Interviewer: The target is conjugal transfer protein TraD from Methylobacteriaceae, possibly one domain of it: MSKRSEERSQDAHRKIKLGGLIVKAELADIPTNVLLGLLVEGRERIRDPGEFERLARLGDREFKT

The starting design is an antibody Fv: VH: EVQLVQSGAEVKKPGESLKISCKGSGYTSSGALIGWVRQMPGKGLEWMGIILILFGSTRYSPSFQGQVTISADKSITTAYLQWSSLKASDTAMYYCARYGVNNVDQRLHWGQGTLVTVSS VL: DIVMTQTPLSSPVTLGQPASISCRSSQSLQESGGWNDLYWLQQRPGQPPRLLIYEESERSSGVPDRFSGSGAGTDFTLKISRVEAEDVGVYYCMQILRNPRTFGGGTKVEIK

Backbone model:
């Protein structure tokens, strides 16, 4: 594969993995503007070290279900 | 495997500045939460503060707010603890600790400690 | 700040006998999901601390099953069912619910 083709393939796999999180969270069917708004609010919260760690623990527990 | 290697022991005089380091390996800096803990000779553990290396954002214990600076260099996965003017009461062992969030196992890893001695 | 109160301050124990360490927090350490944000740490003489118990009752990797944690809310207990020579050291509870994170005062376990 060319270097450019490898980069596109890696980018596509990364996006699919991120999309899988939306499905795991049962948010695949909400309007996309609502989903993006939720993520934008979350972006500000994760800058706090305590909130970042709390959400990581929550996410780890969700992966186990 | 996760490792935290701290800079070596320091002998300083009151009024001098100091920056000690905590270099991590075995994890990506994007999820690294590094805390600093003081242990004065013969005393218990005191939480000083924490940094989220990804954003450089910090939180300090009120007792240490304005007394030290916690910082990081994301490119080398290193956190720092810094004094602008040391006092004899800063004589202590200083530990860094990584709060594990993104790996399946380790919840808390500790560096080996950096002994800081401040005396005239 | 969440105050952590640890008792006893010292626990001299005959080899092979149990030890029990109590930790009380000034606020509930329970998250909305039911987990308790309490860690137990061991610090052997001359060594950095190490994690023994997380989420009040879960043993960290490599920790022997003679160590057990229990409790909920504001009251927590670390038990060592049969103290061995290698268990000598200082034990700390630590809350991770809020910043600033806080430690109990420590309990020194020693062989008498």
């Amino acid at each position: 594969m060319s270097k450019r083709s490898e980069e596109r393939s890696q980018d596509a796999h990364r996006k699919i993995k991120l999309g899988g999180l939306i499905v795991k969270a049962e948010l695949a069917d909400i309007p996309t503007n609502v989903l993006l708004g939720l993520l934008v609010e979350g972006r500000e919260r994760i800058r706090d070290p305590g909130e970042f760690e709390r959400l990581a623990r929550l996410g780890d527990r969700e992966f186990k279900t | 495997e996760v490792q935290l290697v701290q800079s070596g022991a320091e002998v300083k005089k009151p009024g001098e500045s100091l920056k000690i380091s905590c270099k991590g390996s075995g994890y990506t800096s994007s999820g690294a939460l590094i805390g600093w803990v003081r242990q004065m000779p013969g005393k218990g553990l005191e939480w000083m503060g924490i940094i989220l290396i990804l954003f450089g954002s910090t939180r300090y214990s009120p007792s240490f707010q304005g007394q030290v600076t916690i910082s990081a260099d994301k490119s080398i996965t290193t956190a720092y603890l810094q004094w602008s003017s040391l006092k004899a009461s800063d004589t202590a062992m200083y530990y860094c600790a990584r709060y594990g969030v993104n790996n399946v196992d380790q919840r808390l890893h500790w560096g080996q400690g950096t002994l800081v001695t401040v005396s005239s | 700040d969440i105050v952590m109160t640890q008792t006893p301050l010292s626990s001299p124990v005959t080899l092979g006998q149990p030890a029990s360490i109590s930790c009380r927090s000034s606020q509930s350490l329970q998250e909305s999901g039911g987990w308790n944000d309490l860690y137990w740490l061991q610090q052997r003489p001359g060594q950095p601390p190490r994690l023994l118990i997380y989420e009040e009752s879960e043993r960290s990797s490599g920790v022997p099953d003679r160590f057990s944690g229990s409790g909920a809310g504001t009251d927590f207990t670390l038990k060592i069912s049969r103290v061995e020579a290698e268990d000598v050291g200082v034990y700390y509870c630590m809350q991770i619910l809020r910043n600033p994170r806080t430690f109990g005062g420590g309990t020194k376990v020693e062989i008498k």

How does it sit?

Designer: The structures and binding effects are a prediction model's presumably reasonable guesses, not measurements. Numbering is sequential along each chain; binder residues carry VH or VL, and unlabelled residues are the target's.

VH Leu33, Ile50, Leu52 and Phe55 cover a patch around target Ile46, Pro49 and Phe52. Acidic VL side chains pair with target Arg57 and Arg61, while VH Arg59 pairs with Asp48 and VL Arg101 with Glu53.

Interviewer: What happens with VH S30A and N103G?

Designer: The old residues only graze Phe52 and Asp60, respectively. Computed binding is about level, so the starting design remains the parent sequence, the best so far. The replacements are equally peripheral, which probably explains it.

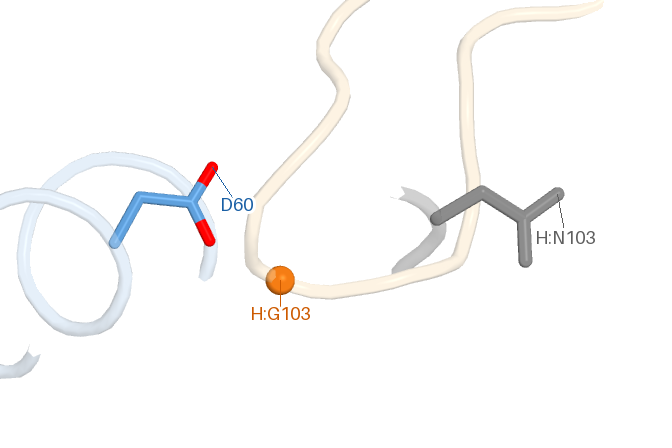
VH N103G near Asp60, with the old side chain gray, the new residue orange and target residues blue. These views use one predicted model apiece and draw its polar contacts as dashes; only those that persist from model to model count as bonds in the text.

Interviewer: And VH I53L and F55Y with VL N99Y?

Designer: VH Ile53 has no stable contact, VH Phe55 rests on Ile46 and Arg47, and VL Asn99 brushes Gly50. The modelled interaction gets stronger, making this the parent sequence. VL Tyr99 covers Pro49 and Gly50 and hydrogen-bonds to Glu53, while the edited VH positions keep their contacts unchanged. Elsewhere, VH Arg107 gains Asp60 and the VL Ile96 backbone bonds to Arg57. The VL tyrosine plausibly helps, but no edit is isolated.

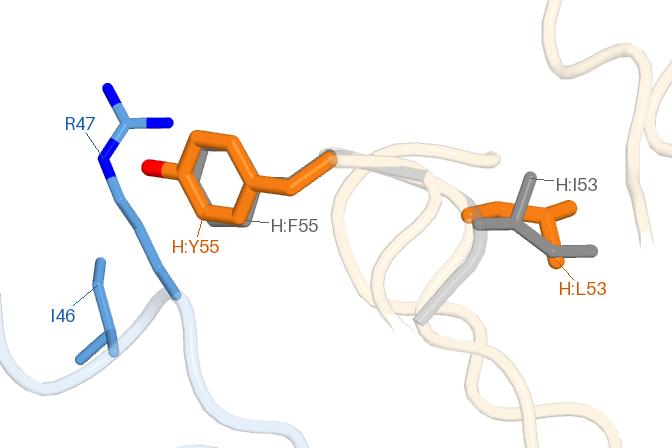
VH F55Y and I53L, with Ile46 and Arg47.

Interviewer: What about VH S57L and R107N with VL E55W?

Designer: VH Ser57 hydrogen-bonds to Arg47's backbone, VH Arg107 pairs with Asp60, and VL Glu55 with Arg61. Computed binding goes down. The leucine and tryptophan lie against the target, but all three polar links vanish, and packing apparently cannot replace them.

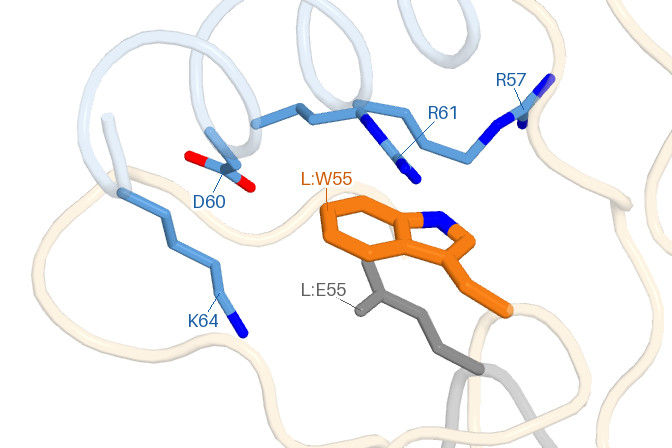
VL E55W, with Arg57, Asp60, Arg61 and Lys64.

Interviewer: How do VH L33I and VL E31Y fare?

Designer: VH Leu33 touches Pro49, Phe52 and Glu53; VL Glu31 forms a salt bridge with Arg57. The pair is predicted to be damaging. Isoleucine, branching nearer the backbone, keeps only Glu53, and tyrosine trades the bridge for Arg54 and Arg61 contacts. Either loss could matter.

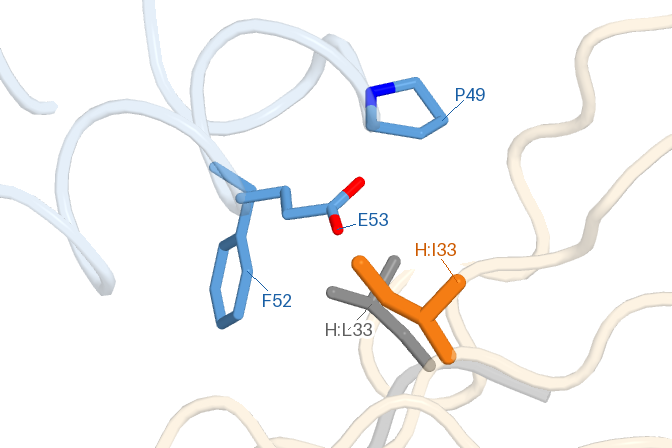
VH L33I, with Pro49, Phe52 and Glu53.

Interviewer: And VH L33Y with S57D?

Designer: Both old residues touch Pro49, and the serine bonds to Arg47's backbone. This trial is inferior by the score. No reliable pose emerges, so crowding by tyrosine or repulsion between the aspartate and Asp48 is conjecture.

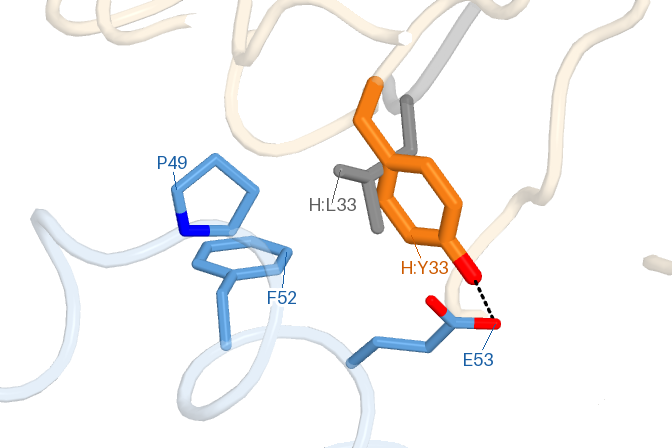
VH L33Y, with Pro49, Phe52 and Glu53.

Interviewer: What of VH Y55W with VL W35Y and Y54R?

Designer: VH Tyr55 meets Ile46 and Arg47, VL Trp35 meets Leu58 and Arg61, and framework VL Tyr54 skims Lys64. The edits are predicted to be tolerated, leaving the parent sequence unchanged. The new tryptophan adds Phe52, but the tyrosine loses Leu58 and the arginine approaches positive Lys64, perhaps cancelling any gain.

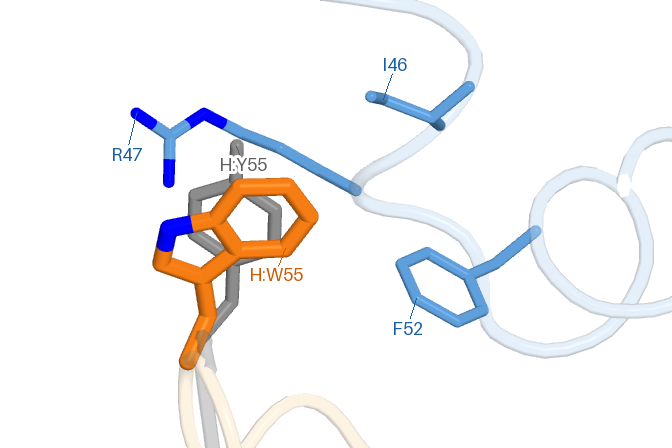
VH Y55W, with Ile46, Arg47 and Phe52.

Interviewer: And VH S57T with V104G?

Designer: The serine touches Pro49 and Arg47's backbone; the valine has no lasting contact. Computed binding goes up, and both edits carry forward. Threonine keeps the hydrogen bond and adds packing against Arg47. Glycine makes no stable contact but might change how the loop bends.

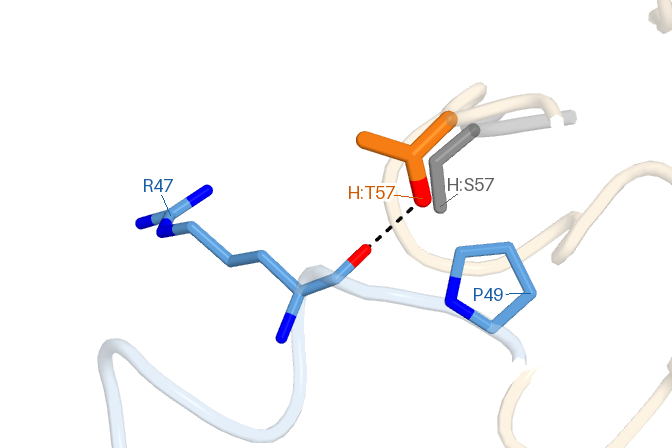
VH S57T, with Arg47 and Pro49.

Interviewer: What about VH L52V and L54S with VL R101G?

Designer: VH Leu52 covers Pro49 and Phe52, VH Leu54 lacks a steady partner, and VL Arg101 pairs with Glu53. The modelled interaction gets much weaker. There is no trustworthy pose, but shortening these side chains plausibly removes both hydrophobic packing and a salt bridge.

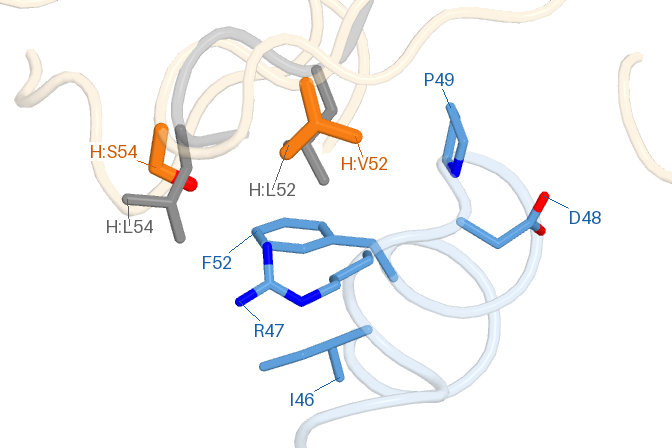
VH L52V and L54S, with Ile46, Arg47, Asp48, Pro49 and Phe52.

Interviewer: And VH Y55I with VL E31Y and Y99W?

Designer: VH Tyr55 contacts Ile46 and Arg47, VL Glu31 contacts Arg57, and VL Tyr99 contacts Pro49, Gly50 and Glu53. Computed binding goes down sharply. Isoleucine loses Ile46, the new tyrosine turns to Arg54 and Leu58, and tryptophan finds no stable contact. The damage may be shared.

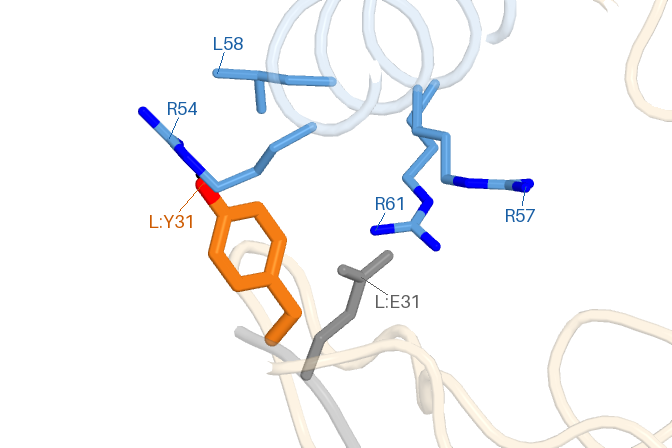
VL E31Y, with Arg54, Arg57, Leu58 and Arg61.

Interviewer: How about VH T58V with VL E31I and R101Q?

Designer: VH Thr58 grazes Pro49, while the VL residues form salt bridges with Arg57 and Glu53. By the score, the result is inferior. Isoleucine leans on Arg61, glutamine hydrogen-bonds to Glu53, and valine has no steady partner. Losing two charge pairs is the likely cost.

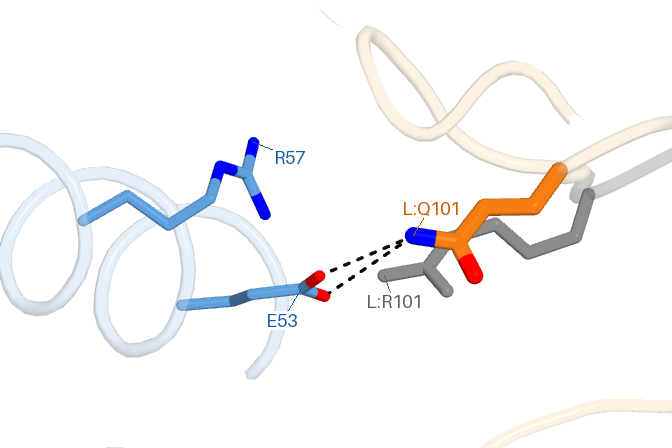
VL R101Q, with Glu53 and Arg57.

Interviewer: And VH N103G with VL W35V?

Designer: The asparagine now rests against Asp60, the tryptophan against Arg61. The modelled interaction hardly changes, and neither edit is kept. Both contacts fade, suggesting that they contribute little.

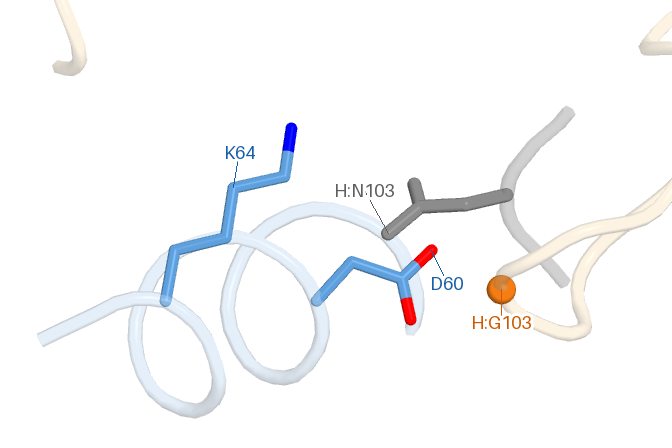
VH N103G, with Asp60 and Lys64.

Interviewer: What do VH T57S and N103D do?

Designer: The threonine contacts Arg47 and Pro49, the asparagine Asp60. Computed binding stays about the same, so the parent sequence stands. Aspartate loses Asp60, while serine retains the backbone hydrogen bond. The hydroxyl therefore seems more important than threonine's methyl.

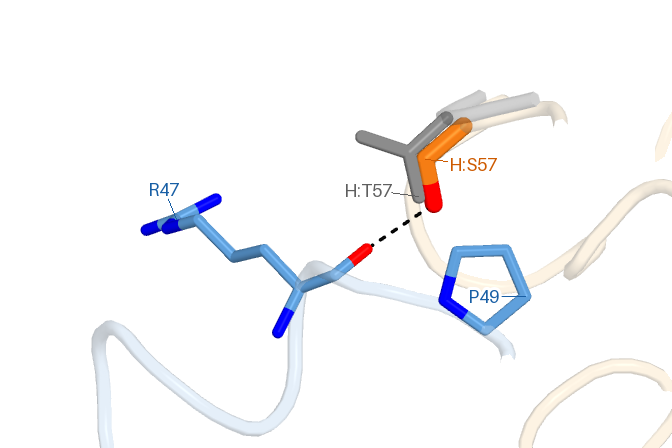
VH T57S, with Arg47 and Pro49.

Interviewer: And VH I50L and N102D with VL Y99K?

Designer: The VH residues brush Pro49 and Asp60, respectively; VL Tyr99 engages Pro49, Gly50 and Glu53. This combination is predicted to be damaging. Leucine settles on Pro49, but aspartate has no steady contact and lysine only skims the surface. Losing the tyrosine's ring and hydroxyl may outweigh the added packing.

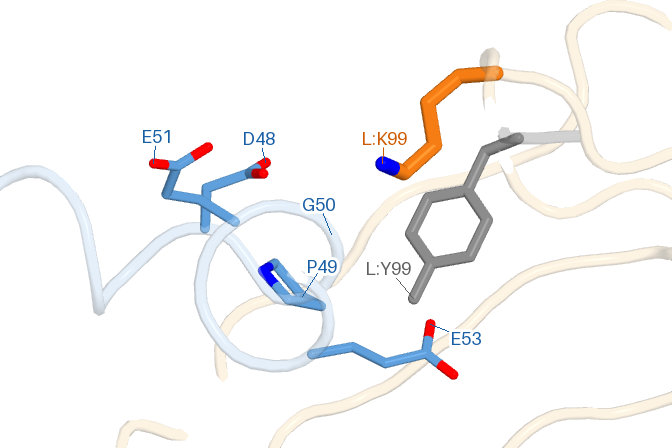
VL Y99K, with Asp48, Pro49, Gly50, Glu51 and Glu53.

Interviewer: What about VH G31Y and VL W35Y?

Designer: The glycine just reaches Phe52, and the tryptophan lies against Arg61. The pair is predicted to be tolerated but is not adopted. The VL tyrosine preserves Arg61 packing and the VH tyrosine adds packing against Phe52, apparently to little effect.

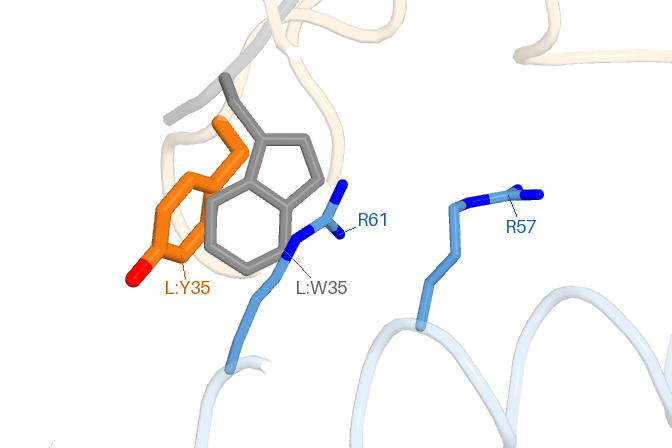
VL W35Y, with Arg57 and Arg61.

Interviewer: And VH L54Y with VL D37E?

Designer: The leucine has no stable contact; the aspartate pairs with Arg57. By the score this is roughly a tie, so the parent sequence stays. Tyrosine finds no partner, and the longer glutamate bridges both Arg57 and Arg61. The contacts don't explain why that brings no gain.

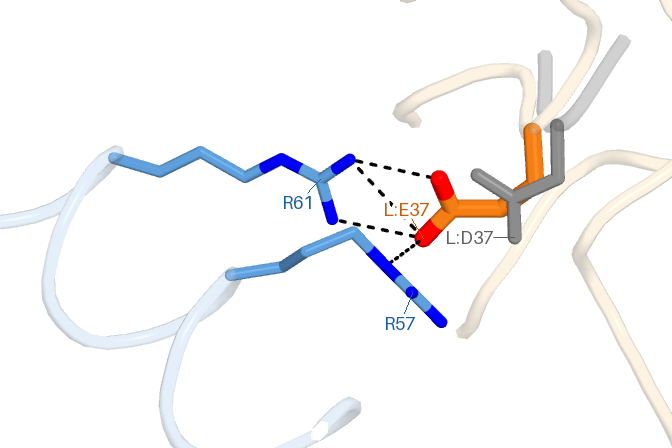
VL D37E, with Arg57 and Arg61.

Interviewer: How do VH Q106Y and VL D37L fare?

Designer: The glutamine has no regular partner, and the aspartate bridges to Arg57. The pair is predicted to be advantageous and joins the parent sequence. Tyrosine lies against Arg57 and Asp60, hydrogen-bonding to Asp60 and the backbone of Ala56 and Arg57. Leucine also lines Arg57, and the unedited VH Tyr99 gains a hydrogen bond to it. Enclosing that arginine seems to repay the lost bridge, though the edits cannot be separated.

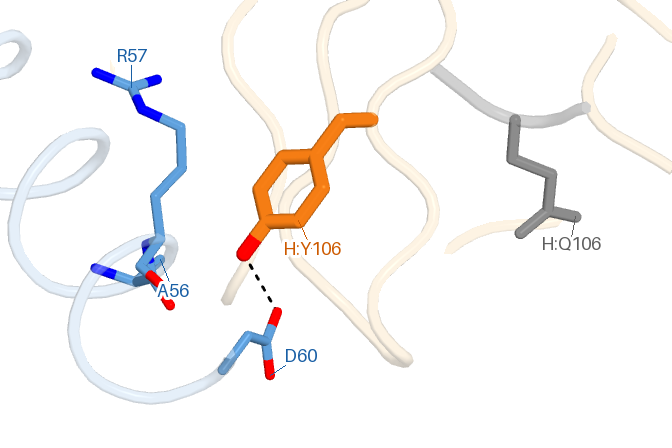
VH Q106Y, with Ala56, Arg57 and Asp60.

Interviewer: And VL G34S, L37W and Y99K?

Designer: The glycine grazes Arg61, the leucine lines Arg57, and the tyrosine meets Pro49, Gly50 and Glu53. The modelled interaction gets far weaker. Tryptophan retains Arg57, but serine loses contact, lysine scarcely reaches the target, and VH Leu33 loses Phe52 and Glu53. The missing tyrosine and added bulk may together shift the fit.

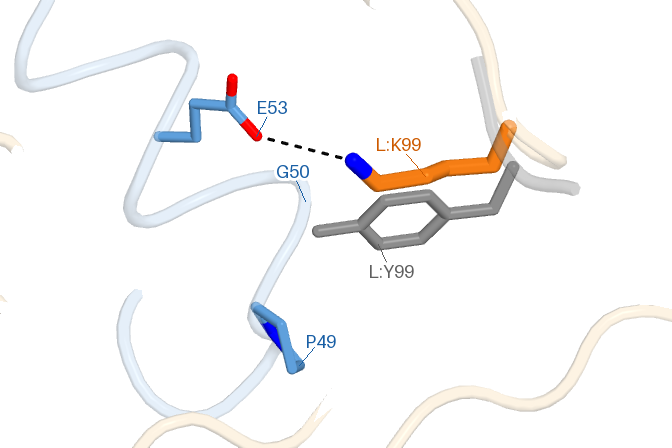
VL Y99K, with Pro49, Gly50 and Glu53.

Interviewer: Which design is best overall?

Designer: The one carrying VH I53L, F55Y, S57T, V104G and Q106Y with VL D37L and N99Y. It is far superior to the start by the score, with a moderately confident predicted interface.

Its sequence is: VH: EVQLVQSGAEVKKPGESLKISCKGSGYTSSGALIGWVRQMPGKGLEWMGIILLLYGTTRYSPSFQGQVTISADKSITTAYLQWSSLKASDTAMYYCARYGVNNGDYRLHWGQGTLVTVSS VL: DIVMTQTPLSSPVTLGQPASISCRSSQSLQESGGWNLLYWLQQRPGQPPRLLIYEESERSSGVPDRFSGSGAGTDFTLKISRVEAEDVGVYYCMQILRYPRTFGGGTKVEIK

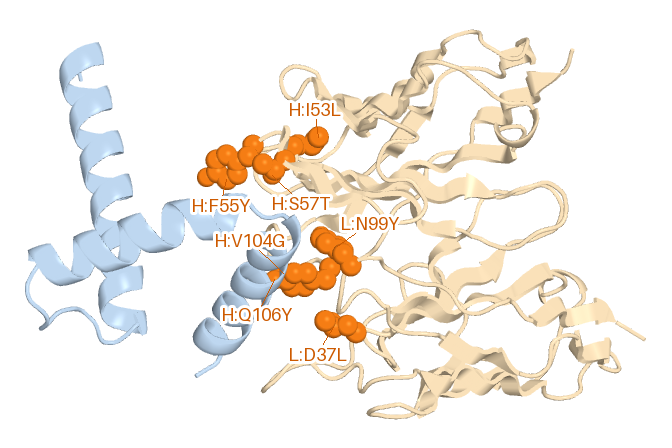
The final complex, target pale blue and binder pale orange, with changed side chains as orange spheres.

Interviewer: What does this target want from a binder?

Designer: Around Pro49 and Phe52, the predictions favor leucines at VH 33 and 52, plus tyrosine at VL 99, which both packs and bonds to Glu53. Beside Arg47, they favor an aromatic at VH 55 and a small hydroxyl side chain at VH 57. Around Arg57, they favor VH Tyr106 together with VL Leu37, and glutamate at VL 31. VL Arg101 and VH Arg59 supply partners for Glu53 and Asp48, although the VH arginine is never varied. VH 103 and VL 35 appear permissive.

Since edits come in groups, each preference is an inference. The predictions argue against reshaping the VH 33 and 52 leucines, replacing VL Tyr99, dropping the VH 57 hydroxyl, or removing the charges at VL 31 and 101.